# Editing a minibinder against glutathione peroxidase

Our target was glutathione peroxidase: MTLSDFSINDTHGKHIPLSCFNGQVLLISNTASECSFTKQYAELEALHQRYYSEGLIVIGFPCNQFGKQEPKSNDEILDFCQKNYGVTFLLSEKINVNGVHADPLWQWVTEEKPGIFATTQIKWNFSKFLIDRNGKVVGRYGPLTQPKKLSTHIEELLKQ

We began with this 63-residue minibinder: QSEEERDFGIDEMAAEIFHPFFPEMIKEIREKNPGFSEDEVIEKFRKILRKKLFALMKEAANQ

In silico complex, binder last:
């Protein structure tokens, strides 16, 4: 399987085949608007603004599986992120990242890039993955790694 | 190995081990420090996680 085999829906249910991002670098993250890490929305937006013209695509995936910290509807999530953090990067509809109903994209990235102890499960909100221009999963970053710390790795990938 | 690469490894290990306790730990920090901003809560949280990881590693090395 490759990145182009997957699709997502945005917060309005619009279907987006990920093949439309072929040749781009993707930064994806599972998000939660009631989490203590919500400052990471602003940092993800900063990466989006800084690198979008160079080929970075940032996608947030709202998820309620960790601490039940994303209870809002898709419309409420979009409104919150836009109003409180000025988010302009793409947000998906709310999904699962673990378990039998996990989104297929997240099943794929977690298997391609396991955690530091070789487990695949996402452990908390604001886990992040980098996917290079060839659709290869090349980085996995946990909730304690701030998005702003990824800029050097993103720049390396953009130079491909 | 840079300081950033070492800190990344420490933070990744701490999250992989201690994630089940994140809500309780953050709640306790807020309760004990009601004047903290969110940044101060998260920074205290990182420090506590690192201390717990080092204690665990030290205990494992003694076995």

Every structure and binding outcome that follows was predicted by computation, and none was measured in an experiment.

## Trial 1: M13F

Let's begin with M13F, which greatly reduced predicted binding. The methionine, on the binder's first helix, had rested against target F117. With phenylalanine there, the binder could not be placed with confidence. Pairing aromatic rings can be favorable, but a rigid ring may not have fitted where a flexible chain did. The starting design remained our best so far, the incumbent.

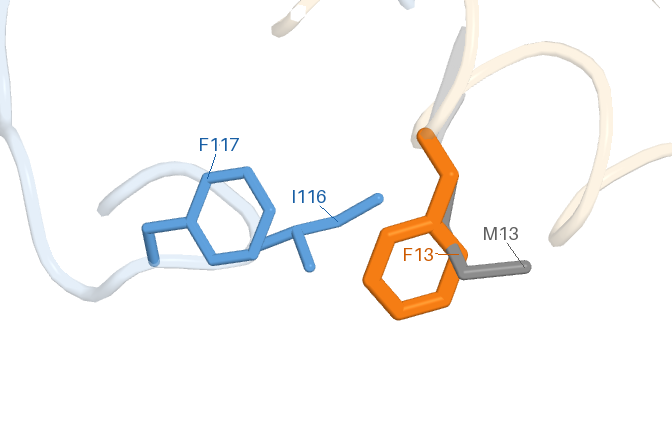
M13F beside target I116 and F117, with the old side chain in gray, the new one in orange and the target's residues in blue. These views use one predicted model apiece and draw its polar contacts as dashes; the description keeps to bonds found in a majority of the models.

## Trial 2: M13Q/I17V/H19G

With M13Q/I17V/H19G, all on the first helix, predicted affinity fell sharply. Binder M13 and I17 had both leaned on target F117; now Q13 met target I116 instead, and V17 found no consistent partner. Binder H19 had lain against target K123 and hydrogen-bonded to its backbone, whereas glycine only grazed target W124.

The binder also shifted, its E12 trading hydrogen bonds with target G142 and T145 for salt bridges with target K123 and R140. Uncovering a hydrophobic patch may have been costly, but we cannot single out one edit.

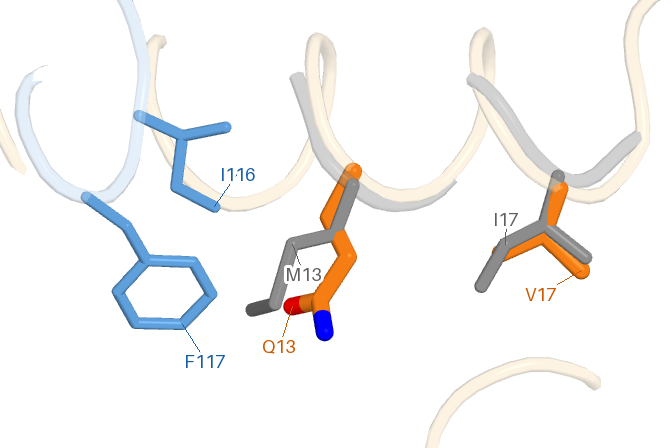
M13Q and I17V near target I116 and F117, with the old binder laid onto the new pose.

## Trial 3: I26N

The I26N variant was predicted to bind far more weakly. The isoleucine, late in the first helix, had touched target S36, and its replacement left no reliable pose. Asparagine is polar and a poor helix former, so it may have unsettled the binder's own structure.

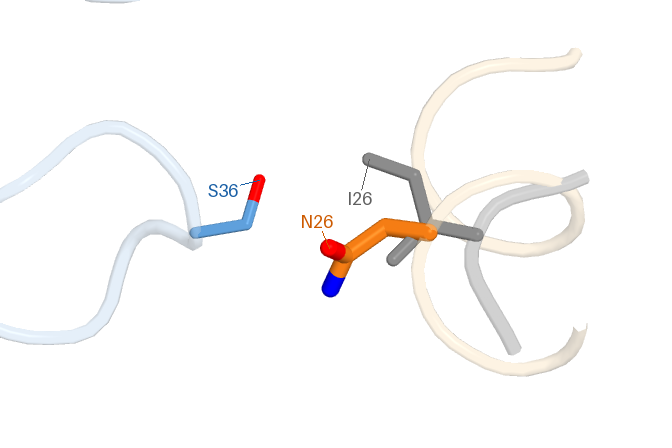
I26N next to target S36.

## Trial 4: E38D/I42V/M57L

On the second helix, E38D/I42V/M57L improved predicted binding. Binder D38 settled against target S36, which the longer glutamate had only brushed. Binder V42 kept the isoleucine's contacts with target S36 and F37, while position 57 had no lasting contact before or after.

Elsewhere, binder M13 gained packing against target I116, and binder E16 against target K123. Binder H19 lost its backbone hydrogen bond, and binder I26 and D39 lost their packing. Perhaps shorter side chains let the helices seat better, though no single edit can take the credit. All three went into the new incumbent.

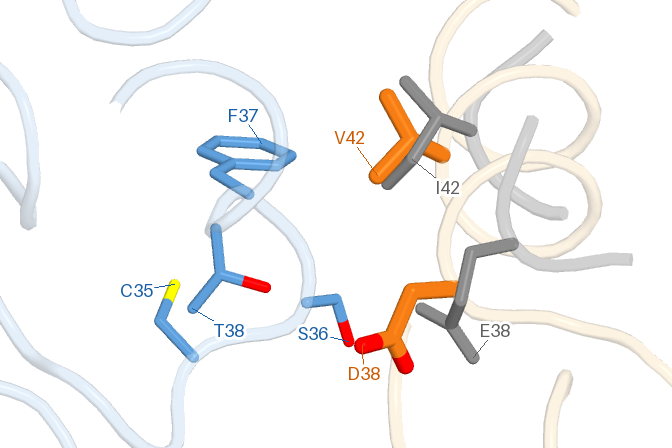
I42V and E38D beside target C35, S36, F37 and T38.

## Trial 5: A14W

Back on the first helix, A14W made predicted affinity fall steeply. The alanine had only just reached target L144, and the tryptophan variant had no dependable placement. A small residue near a leucine can look like room to grow, but there was probably too little space for so large a ring.

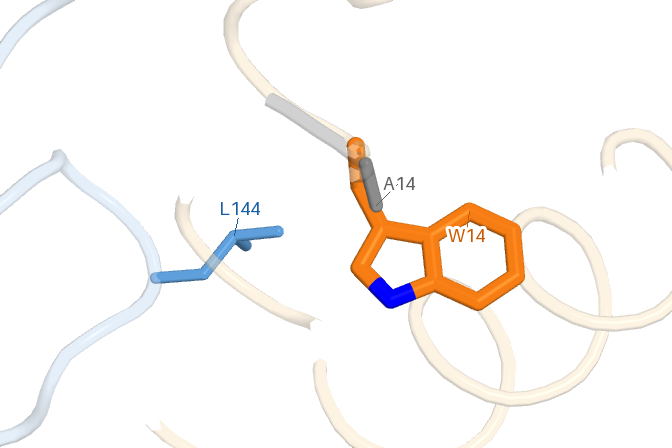
A14W alongside target L144.

## Trial 6: E16Q

Next came E16Q, and predicted binding was greatly reduced. Consider what this first-helix glutamate had been doing: it lay against target I116, F117 and K123, hydrogen-bonded to target T119, and formed a salt bridge with that same lysine. Glutamine has nearly the same shape without the charge, yet no convincing complex emerged. That suggests the negative charge mattered.

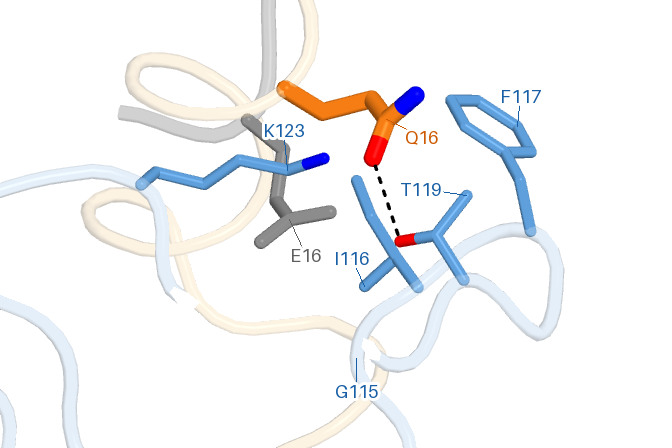
E16Q among target I116, F117, T119 and K123.

## Trial 7: D38H

With D38H, the binder was predicted to bind much more weakly. The second-helix aspartate had sat against target S36, and histidine left the pose uncertain. Its ring may have fitted poorly beside that loop, or the site may have preferred an acid.

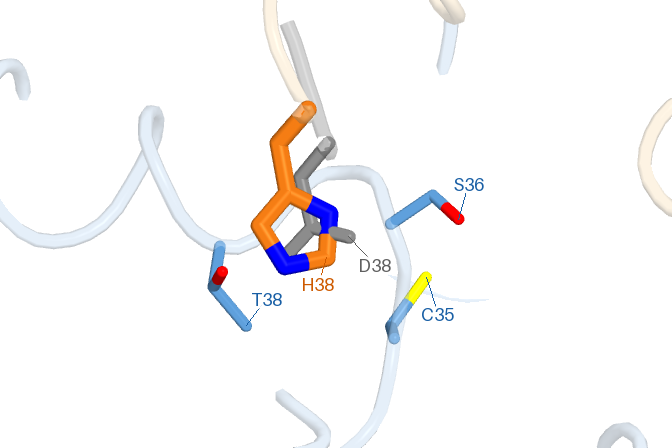
D38H near target C35, S36 and T38.

## Trial 8: D11R

Predicted affinity rose with D11R, on the first helix. Aspartate had contacted target L144; arginine kept that contact and reached target T145, both lying against it and hydrogen-bonding to it. A long chain with a hydrogen-bonding tip plausibly suited this pairing of leucine and threonine.

Binder E4 also gained a salt bridge with target K149, and binder R46 packed against target L144 as binder F45 let go of it. Binder E12 gave up its packing with target Y141 and its hydrogen bond to target T145. D11R was carried forward.

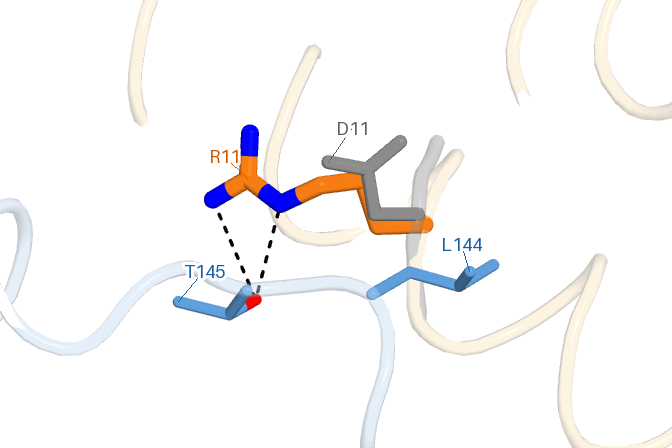
D11R beside target L144 and T145.

## Trial 9: E4R

Another charge reversal, E4R, reduced predicted binding. Near the start of the first helix, the glutamate had paired with target K149, while arginine merely skimmed target T152. Binder E12 recovered its hydrogen bond to target T145, but that apparently did not make up for losing a salt bridge and putting a positive charge near a lysine.

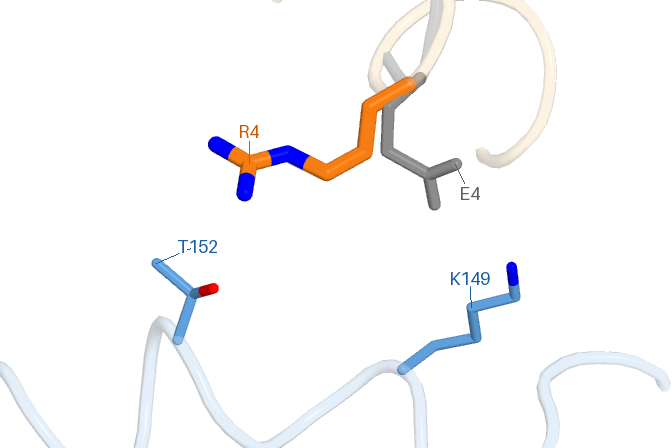
E4R with target K149 and T152.

## Trial 10: E12P/M13K/E16R

For E12P/M13K/E16R, predicted affinity fell a long way. All three original residues had touched target I116. Binder E12 had also hydrogen-bonded to the backbone of target G142, binder M13 had covered target F117, and binder E16 had paired with target K123. The variant could not be positioned reliably. Proline may have bent the first helix, lysine may have suited the hydrophobic patch poorly, and arginine may have repelled the target's lysine; this trial could not separate those effects.

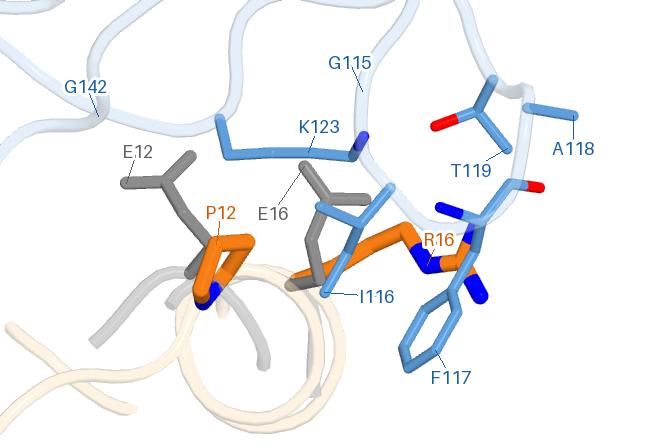
E16R and E12P near target I116, F117, T119, K123 and G142, with the variant laid onto the earlier design's pose.

## Trial 11: E12N/I26N/R46G

Spanning both helices, E12N/I26N/R46G strongly reduced predicted binding. Binder E12 and R46 had hydrogen-bonded to the target backbone at G142 and L144, respectively, while binder I26 by now scarcely met target S36. No trustworthy pose remained. Shorter side chains may have lost those bonds, but remember that I26N alone had already been very damaging in the starting design.

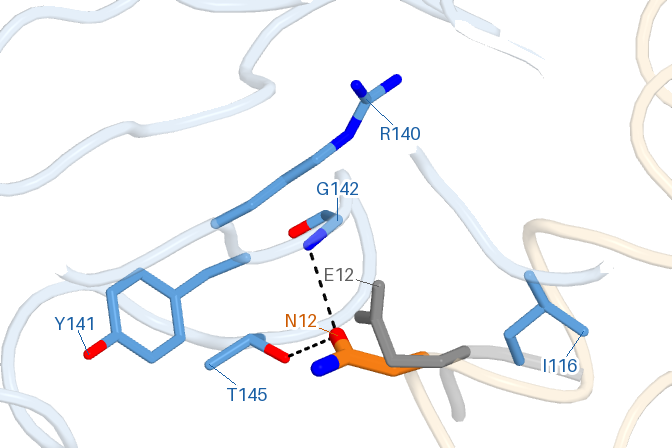
E12N among target I116, R140, Y141, G142 and T145.

## Trial 12: E16W

The E16W variant was predicted to bind far more weakly than the incumbent. Tryptophan offered hydrophobic surface near target I116 and F117, but removed the carboxylate that had engaged target T119 and K123, and no clear binding arrangement appeared. Bulk may have contributed, although the lost charge was what this edit shared with E16Q.

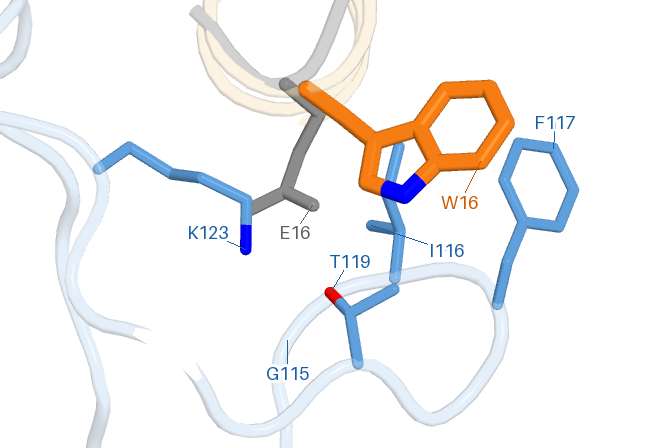
E16W among target I116, F117, T119 and K123.

## Trial 13: A15V

With A15V, in the middle of the first helix, the design was predicted to bind more tightly. Alanine had nestled against target P143 and L144; valine held both and also reached target K123. Binder R11 added a hydrogen bond to the backbone of target L144. The likely explanation is that a little more hydrophobic bulk filled spare room. A15V joined the incumbent.

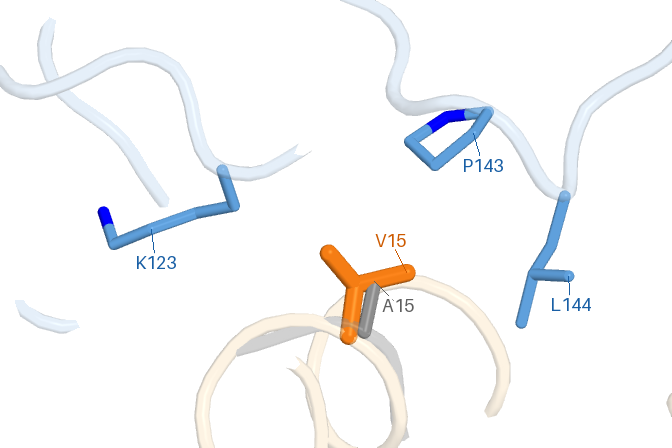
A15V beside target K123, P143 and L144.

## Trial 14: F22A/I26P/R30K

Further along that helix, F22A/I26P/R30K caused a large fall in predicted affinity. Binder F22 had rested on target W124, binder I26 had lightly touched target S36 and W124, and binder R30 had hydrogen-bonded to that serine. The new pose was too uncertain to interpret. Removing an aromatic ring, putting proline in a helix and changing the hydrogen-bond donor could each have contributed.

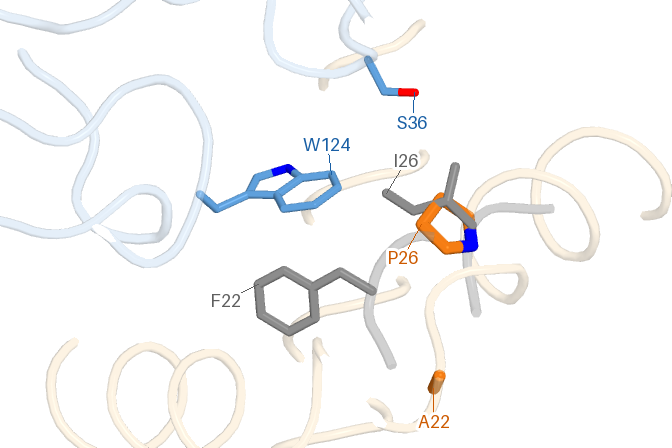
F22A and I26P near target S36 and W124, with the variant laid onto the earlier design's pose.

## Trial 15: V42Q

Predicted binding was reduced by V42Q, on the second helix. Valine had contacted target S36 and F37, and glutamine kept only the latter. Binder D38 gained a hydrogen bond to target T38, but binder R30 lost its bond to target S36, and binder M13 and I17 came away from target F117. A longer, polar side chain here seemed to disturb the fit well beyond its own neighbors.

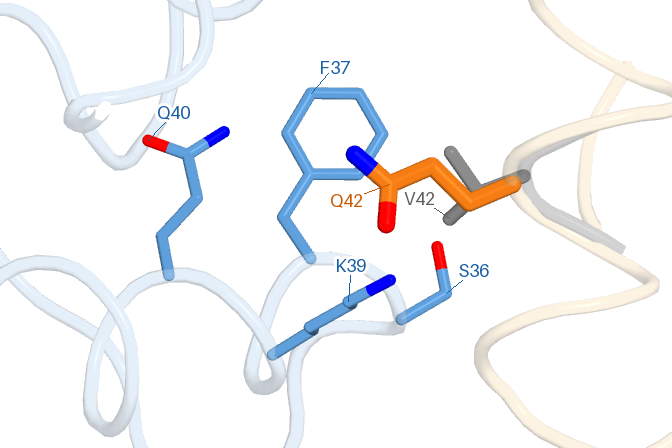
V42Q near target S36, F37, K39 and Q40.

## Trial 16: D38E

D38E restored the starting residue and left predicted binding essentially unchanged. Glutamate hydrogen-bonded to target S36, where aspartate had simply packed. Meanwhile, binder R11 lost its bond to the backbone of target L144, and binder E16 lost contact with target I116. These changes may have offset each other. The result also hinted that E38D alone did not explain trial 4, although the surrounding design had since changed. The incumbent kept D38.

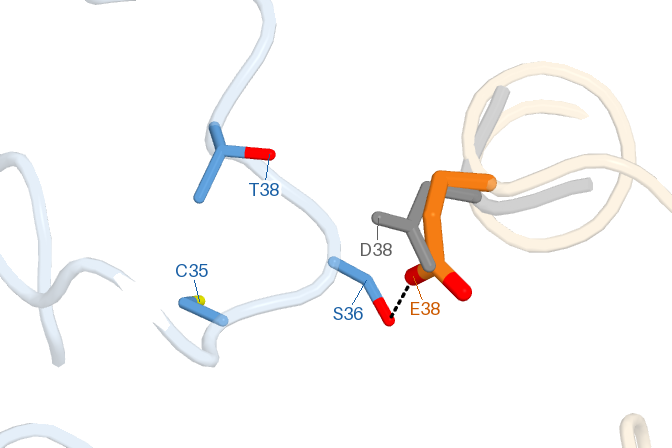
D38E beside target C35, S36 and T38.

## The final design: D11R/A15V/E38D/I42V/M57L

The best design overall came from trial 13 and included the edits of trials 4 and 8. It was predicted to bind far more tightly than the start, with a confidently modelled interface.

Here is its sequence: QSEEERDFGIREMAVEIFHPFFPEMIKEIREKNPGFSDDEVVEKFRKILRKKLFALLKEAANQ

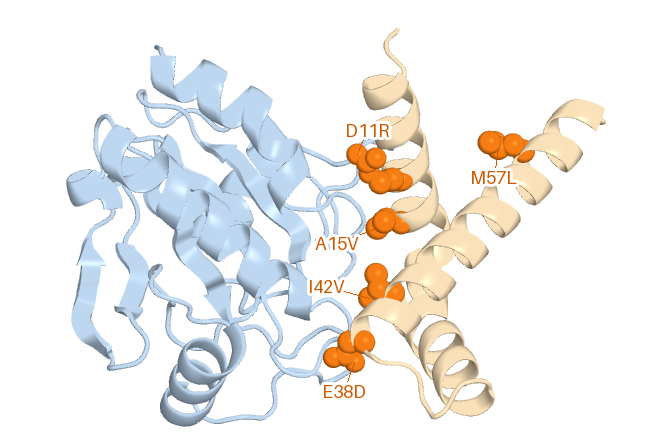
The whole final complex, with the target in pale blue, the binder in pale orange and the side chains that differ from the start as orange spheres.

So what did this target want from a binder? At the center, the predictions favored glutamate at binder position 16, facing target T119 and K123, with a compact valine at 15 against target K123, P143 and L144. They favored arginine at binder position 11 for target L144 and T145, and an acid at binder position 4 for target K149. On the second helix, they preferred a small hydrophobic residue at 42, against target S36 and F37, and accepted either acid at 38.

The best model also kept binder M13 and I17 on target F117 and binder F22 on target W124, along with hydrogen bonds from binder E12, R30 and R46 to target G142, S36 and L144, respectively. Apart from M13, those binder residues were changed only in combination, so their individual importance remained uncertain.

As for what to avoid in the binder, the predictions argued against removing the charge at 16 or reversing it at 4, against the rings tried at 13, 14 and 38, and against polar amides at 26 and 42. Proline and glycine within the helices also looked unfavorable, though they were only ever tried alongside other edits.